The target is Transcription factor E from Aeropyrum.

Target sequence: MKGKGRNRAVKSLEIYVRKLAQANGIKPEMAAHIFHLIYEETPNGGISDDDLESLTGYKQSDIRRILRLLGDKRIIVSRKGRHPRKEATRYFWRIDSDTINVSLLTLKKKVLEKLVVKEAHDSGNSYYTCPRCGSKYSFDEAFTLDFTCPRCGEVLEEADSREGLERLRRTIDALREEIARDESRIYRS

Starting binder sequence: MNKEILEKAKEFFPSVDEIPEDADVYFLLDKDGEPNGILVFDGDDLLLLPGDDFDEIEEIEKE

Here is the predicted structure of the unmutated complex.
């Protein structure tokens, strides 16, 4: 369902924007609001900083801080153009979809690589868990602990890893398919 | 909705407001073992972008 997949992609990017803002002393809600306005206006050629100020009432200095943050991370890009209603030259900000899509594809490939390593490791190893607190230990760790949970004192039990390993394999397969689709969209023009 | 997994996710990613009940959820861990990203799959994948390096992936498990 195209609307659902698109909504999730926008929400993922919003969460990233909020994390960036918080790390840089910017209110996450304000950054998310600016991001959404830029996102909504991107199909229309973008939105200027003074239109953002008019729509939100935020201080121009705060808006410029957010635009710099998002621009530095290549989430947005500007172009110089004529404002359709004011007959004046302005900078219009839009989502830098091409850069984001390539960066996201690169991240997905790195995640897939790590998941495949994890799957290989988990399929070749036994794990032990505490039935009370759920803490996990490798065989070597459990052996060193004399199969006794250091937090609870319970006897460690060998985990049945079949369900977890199957979930991991499904995630790997799904991610491979998503990467293939993304490569088709990005490199088949 | 799995409240336990959501509470664990919110500890490091407060902006996450829901996780689908059947989703597989992973933390992307930096070199110090701290989460700097989260991966959520439920059939239509939802990926949180950290922008930072990560070394390991850890599944957030249900009790």
């Amino acid at each position: 369902m195209k609307g659902k997949g698109r909504n999730r992609a926008v929400k993922s990017l919003e969460i990233y924007v909020r994390k960036l803002a918080q790390a840089n002393g910017i209110k996450p809600e304000m950054a998310a609001h600016i991001f959404h306005l830029i996102y909504e206006e991107t199909p229309n050629g973008g939105i200027s900083d003074d239109d953002l100020e008019s729509l939100t009432g935020y201080k121009q200095s705060d808006i410029r801080r957010i635009l710099r943050l998002l621009g530095d991370k290549r989430i947005i890009v500007s172009r110089k153009g004529r404002h359709p209603r004011k007959e004046a030259t302005r900078y219009f900000w839009r989502i830098d979809s091409d850069t984001i899509n390539v960066s996201l594809l690169t991240l997905k490939k790195k995640v897939l690589e790590k998941l495949v390593v994890k799957e290989a490791h988990d399929s070749g190893n036994s794990y032990y868990t505490c039935p009370r607190c759920g803490s996990k230990y490798s065989f070597d760790e459990a052996f060193t602990l004399d199969f006794t949970c250091p937090r609870c004192g319970e006897v460690l039990e060998e985990a049945d890893s079949r369900e977890g390993l199957e979930r991991l394999r499904r995630t790997i397969d799904a991610l491979r398919e998503e990467i293939a689709r993304d490569e088709s969209r990005i490199y088949r023009s | 909705m799995n409240k336990e997994i959501l509470e664990k996710a919110k500890e490091f990613f407060p902006s996450v407001d829901e996780i689908p009940e059947d989703a597989d959820v992973y933390f992307l861990l930096d070199k110090d073992g701290e989460p700097n990203g989260i991966l959520v799959f439920d059939g239509d994948d939802l990926l949180l972008l950290p922008g930072d390096d990560f070394d390991e992936i850890e599944e957030i498990e249900k009790e």

Nothing was measured in the laboratory: all structures and binding effects here are a model's predictions.

The first step changed the binder's Y to E at position 26, and predicted binding was much weaker. Y26, on the first strand, had rested against the target's L115, L168 and T171; with glutamate there, the binder could not be placed reliably. A charge is probably a poor replacement for a broad ring beside two leucines. The starting sequence remained the working design.

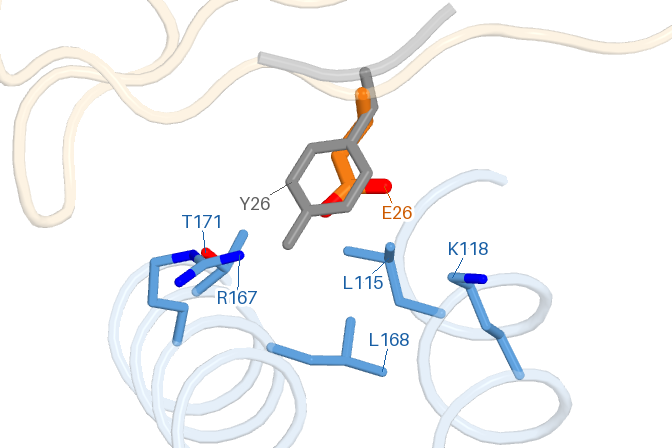
Y to E at position 26, overlaid on the earlier pose near L115, L168 and T171, with the old side chain gray, the new one orange and target residues blue. Dashes in these pictures mark polar contacts in a single prediction; the text follows the consensus of the predictions, so the two can differ.

Step two combined P to A at position 50 with E to R at position 59, and came out far behind in the prediction. The binder's loop proline had touched target L107, while E59, on the fourth strand, had formed a salt bridge with target R167. No dependable pose emerged. Facing one arginine with another may have been costly, but so may losing the rigid proline. Neither was kept.

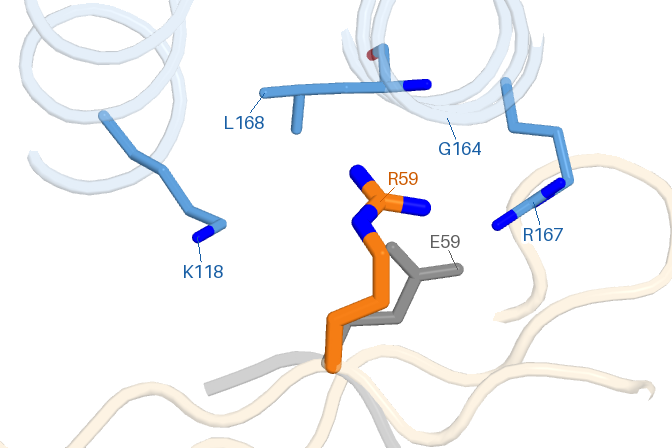
E to R at position 59, overlaid on the earlier pose near target K118 and R167.

With Y to L at position 26 and E to R at position 61, predicted affinity decreased. Leucine offered less surface than tyrosine to the target's L115, L168 and T171, and arginine reversed a charge that had paired with target K136. Either could have mattered, and the binding geometry was uncertain. The working design stood.

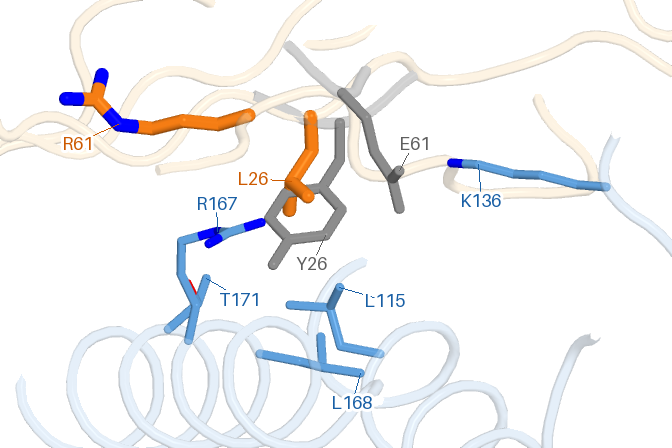
Y to L at position 26 and E to R at position 61, with target L115, K136, L168 and T171.

Step four made D to T at position 24 and D to E at position 44, and the modelled interaction got much stronger. On the first strand, threonine still lay against target R167 but gave up the aspartate's salt bridge. Loop position 44 had no consistent partner before or after. Binder L28 also left target V111, and binder E61 left target K136. These contacts do not explain the gain, although threonine generally suits a strand better than aspartate. This became the working design.

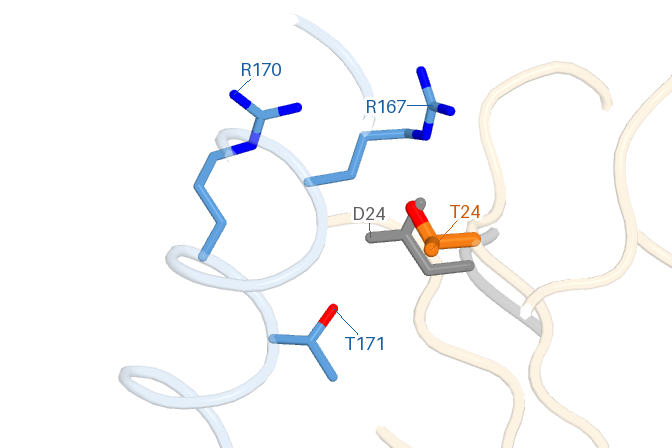
D to T at position 24, beside target R167, R170 and T171.

Changing L to N at position 46 and E to K at position 59 was expected to reduce affinity sharply. L46, on the third strand, had covered the target's A174, L175 and E178. The pair put a polar amide at that largely nonpolar spot and again set a positive charge opposite target R167. Both are plausible liabilities; the variant had no trustworthy pose and was dropped.

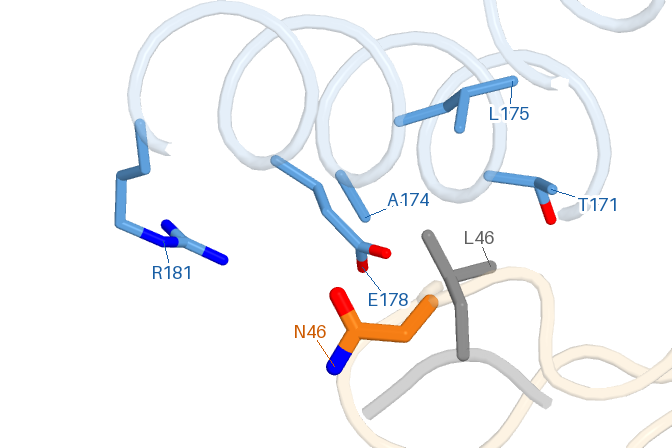
L to N at position 46, overlaid on the earlier pose near target A174, L175 and E178.

Step six, L to I at position 46, left predicted binding essentially unchanged. Isoleucine retained the target's A174 and L175 but no longer reached E178. The site appeared to accept either hydrophobic shape, and the working design kept leucine.

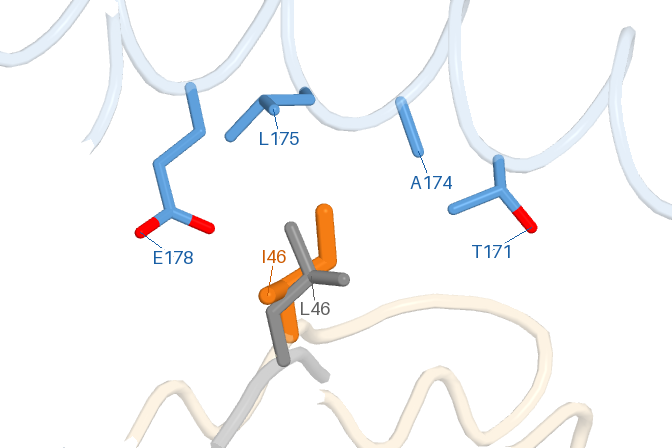
L to I at position 46, with target A174, L175 and E178.

S to E at position 15 likewise finished about level in the prediction. This binder loop residue leaned on the target's I15 both before and after. The added charge found no salt bridge, which may be why it brought no benefit, and it was not carried forward.

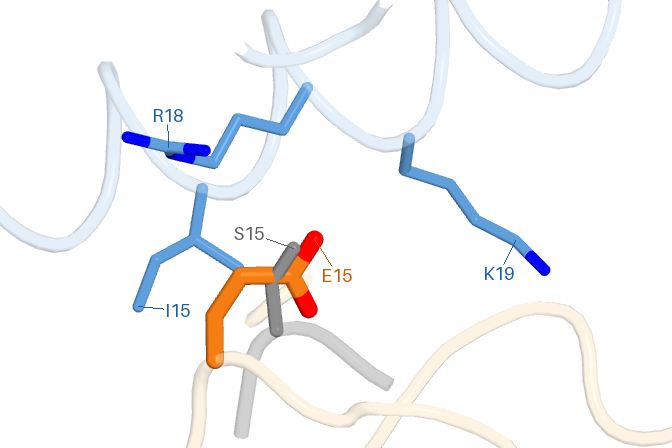
S to E at position 15, near target I15, R18 and K19.

Step eight brought Y to F at position 26, L to M at position 39, L to I at position 48 and I to A at position 57. Predicted binding was weaker. F26 added the target's L115 and K118 to L168 and T171, M39 sat more firmly on V111, L115 and T171, and I48 kept L107 while trading V111 for K108. However, binder I57 had covered target V111, K114 and L115, whereas alanine only grazed L115 and K118. Binder F54 and D55 also lost backbone hydrogen bonds to target K110 and K114. These losses may have outweighed the new packing, and the set was discarded.

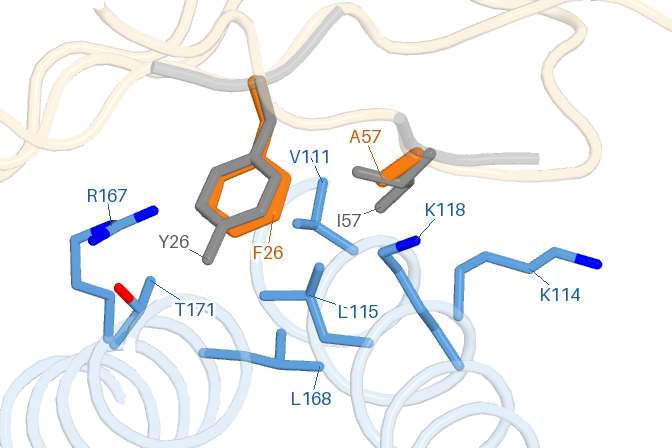
Y to F at position 26 and I to A at position 57, with target V111, K114, L115 and L168.

Next came Y to S at position 26, L to I at position 39, F to I at position 41 and L to R at position 47, for which predicted affinity decreased steeply. Two binder rings disappeared: Y26 from the target's L168 and T171, and F41 from R170, T171 and A174. L39 and L47 had made only glancing contacts, the latter with target R8 and S12. Lost aromatic surface or repulsion from R8 could be responsible, but the pose was too uncertain to tell. Nothing was retained.

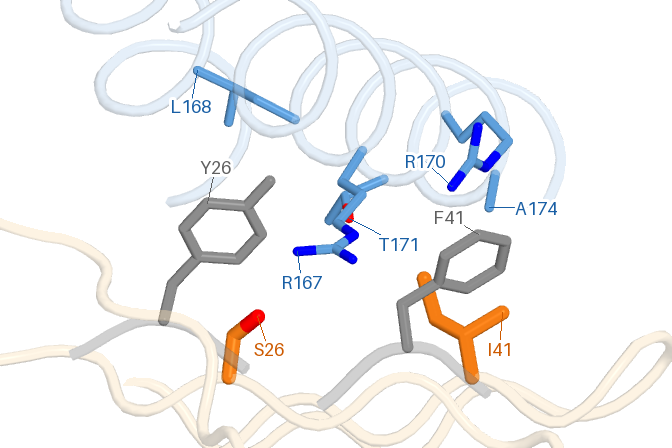
F to I at position 41 and Y to S at position 26, with target L168, R170, T171 and A174.

In step ten, I to E at position 57 made the modelled interaction much weaker. Isoleucine had lain across the target's V111, K114 and L115; glutamate merely brushed K114, without a salt bridge. Other contacts shifted, including loss of the pairing between binder D17 and target K11. Despite the nearby lysine, this position seemed to need a hydrophobic side chain, and I57 stayed.

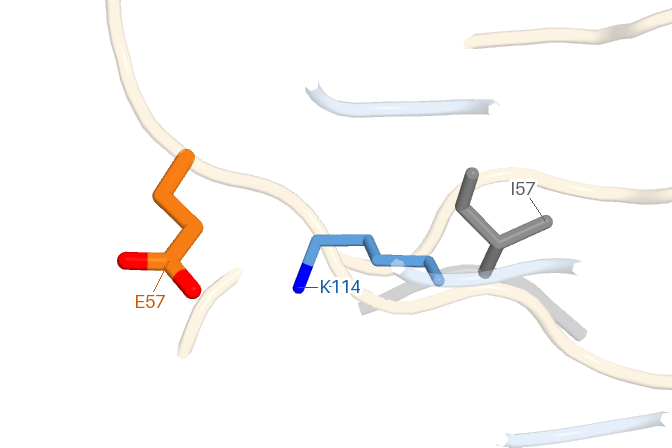
I to E at position 57 beside target K114, with the old binder overlaid on the new pose.

Pairing S to E at position 15 with I to V at position 57 made little difference to predicted affinity. E15 again touched the target's I15. Valine held target K114 and L115 and exchanged V111 for K118, while binder L28 picked up V111 and binder D55 lost its backbone hydrogen bond. A smaller branched hydrophobic residue thus appeared adequate, though the working design did not change.

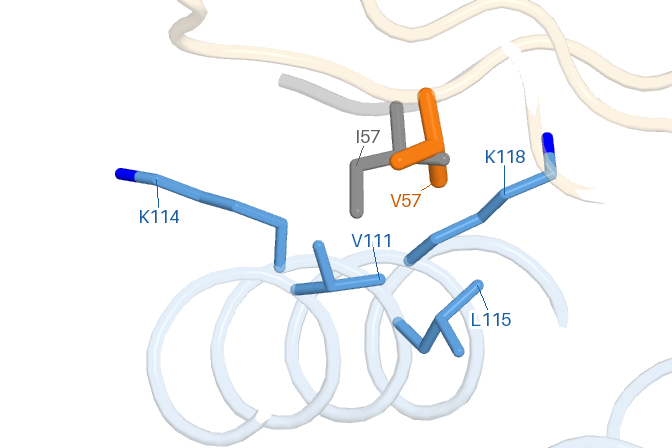
I to V at position 57, with target V111, K114, L115 and K118.

Step twelve, F to Y at position 54 with E to K at position 59, came out well behind in the prediction. The binder's loop residue F54 had nestled among target L107, K110, V111 and K114, with a backbone hydrogen bond to K110. No convincing pose remained, and both substitutions were dropped. The added hydroxyl may have fitted poorly, but every variant with a positive residue at 59 had fared badly, suggesting repulsion from target R167. That change was never tested alone.

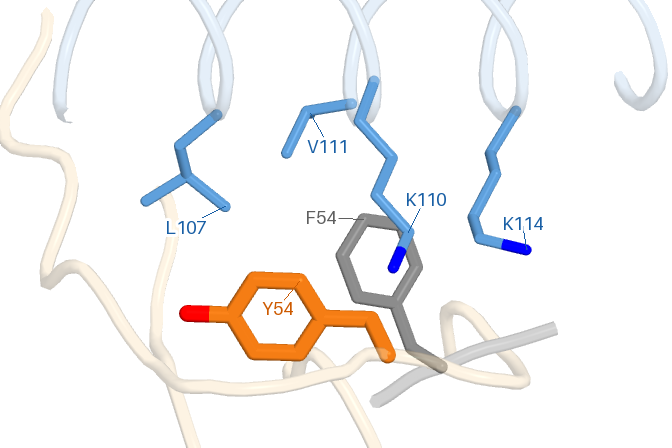
F to Y at position 54, with target L107, K110, V111 and K114.

Step thirteen joined F to R at position 41, L to I at position 46, L to F at position 47 and I to V at position 57. Predicted binding was stronger. R41, on the second strand, preserved packing against the target's R170, T171 and A174 and added a hydrogen bond to T171, despite the like charge of R170. Arginine can do both because it has a nonpolar stem and a polar tip. F47 settled on target S12, which leucine had only skimmed. I46 covered target A174, L175 and E178, and V57 again met K114, L115 and K118. Since those two had seemed neutral earlier, positions 41 and 47 were the likelier contributors, though neither was isolated. All four entered the working design.

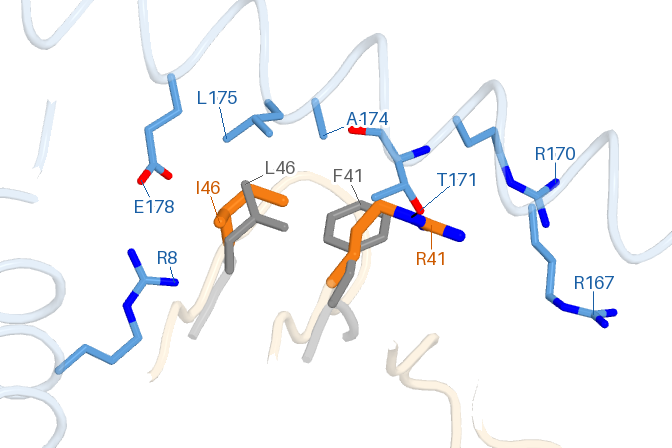
L to I at position 46 and F to R at position 41, with target R170, T171, A174 and L175.

The combination of T to P at position 24, L to F at position 39, F to L at position 47 and L to Y at position 49 was expected to reduce affinity greatly. P24 still touched target R167, F39 met V111, T171 and L175, L47 faced R8 instead of S12, and Y49 added S12 to I15. Meanwhile, binder Y26 lost target L168, and binder D17 its salt bridge to target K11. The bulkier rings may have displaced the binder, or proline, lacking a backbone NH, may have disturbed its strand. None was adopted.

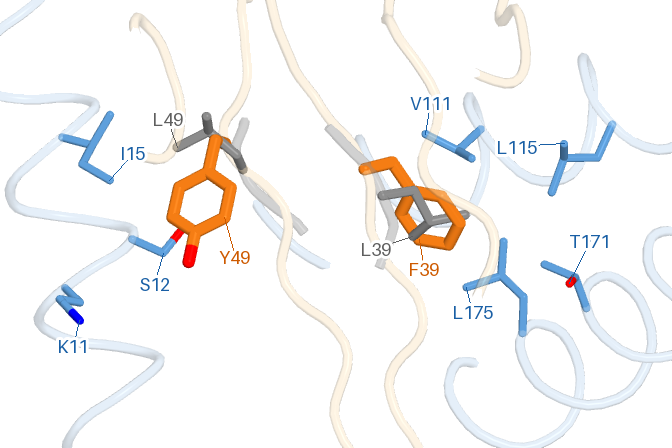
L to F at position 39 and L to Y at position 49, with target S12, I15, V111 and L175.

Step fifteen introduced F to D at position 47, L to N at position 48, D to Y at position 55 and V to W at position 57, and the modelled interaction got far weaker. Binder F47 had rested on target S12, and L48 on L107 and K108, with a backbone hydrogen bond to S12. Making both polar probably undermined this packing. Tryptophan may also have crowded the target's K114, L115 and K118, whereas binder D55 had scarcely touched K114. No reliable pose was found, and the working design stood.

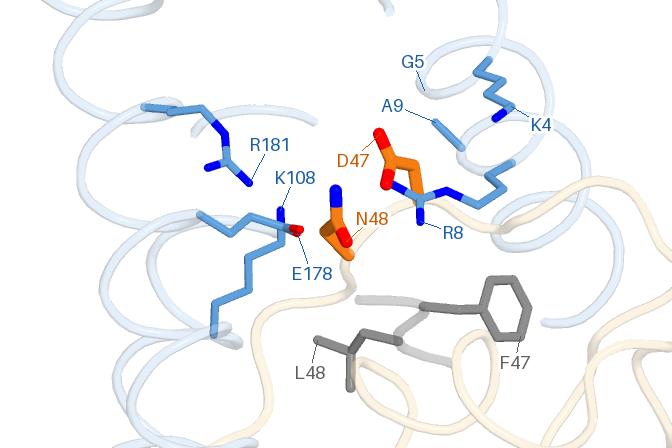
L to N at position 48 and F to D at position 47, overlaid on the earlier pose near target R8 and K108.

With L to I at position 49, predicted affinity increased. On the third strand, leucine had contacted the target's I15; isoleucine reached both S12 and I15. Binder F12 and S15 gained backbone hydrogen bonds to target K19 and K11, and binder F13 met target I15, although binder F47 and L48 lost their contacts with target S12. Branching close to the backbone may have seated the strand and nearby loop better against this target helix. The substitution joined the working design.

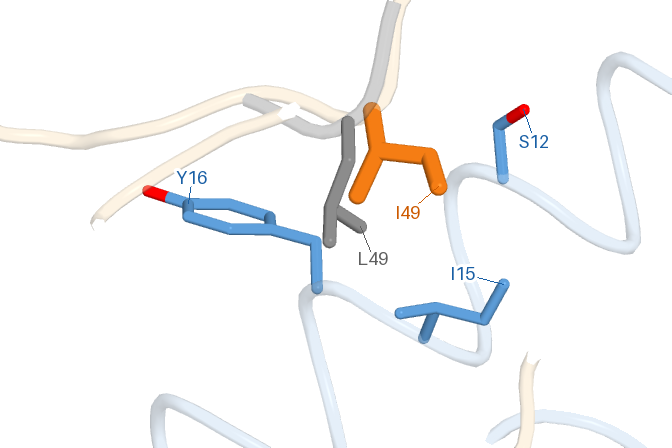
L to I at position 49, with target S12, I15 and Y16.

Step seventeen made F to Y at position 12, E to H at position 18, P to R at position 20 and R to Y at position 41. Predicted binding was much weaker. Binder F12 had shared a backbone hydrogen bond with target K19, E18 and P20 had lightly touched target R8, and R41 had hydrogen-bonded to target T171. Removing an acid and adding arginine near R8 may have been unfavorable, but without a credible pose the cause remained open. These substitutions were left out.

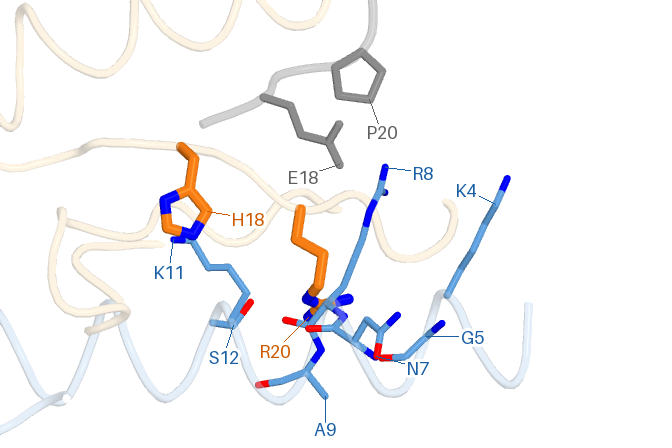
P to R at position 20 and E to H at position 18, overlaid on the earlier pose near target R8 and K11.

The best design overall came from step sixteen, with a confidently modelled interface and predicted binding much stronger than at the start. It carried T24, R41, E44, I46, F47, I49 and V57.

Final binder sequence: MNKEILEKAKEFFPSVDEIPEDATVYFLLDKDGEPNGILVRDGEDIFLIPGDDFDEVEEIEKE

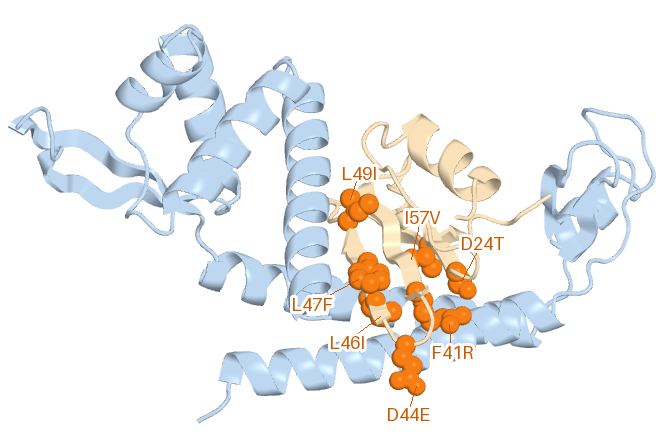
The whole final complex, with the target pale blue, the binder pale orange and side chains that differ from the start as orange spheres.

For this target, the predictions favor hydrophobic binder side chains spread across its helices. The clearest support is for a branched hydrophobic residue at 57 against target K114 and L115, isoleucine at 49 against S12 and I15, and retaining tyrosine at 26 against L115, L168 and T171. Leucine or isoleucine suits 46, over target A174 and L175. Binder L28, L39, L48, P50 and F54 complete the packing along target L104 to K114, though their individual worth was not established.

Among polar residues, the predictions favor keeping binder E59 opposite target R167, and the best model also paired binder D52 with target K73. T24 with E44, and R41 with F47, were favored only in combination. The clearest thing to avoid is glutamate at 26 or 57. Positive charge at 59, alanine at 57 and polar residues at 46 to 48 also look unfavorable, although each was tried only alongside other substitutions.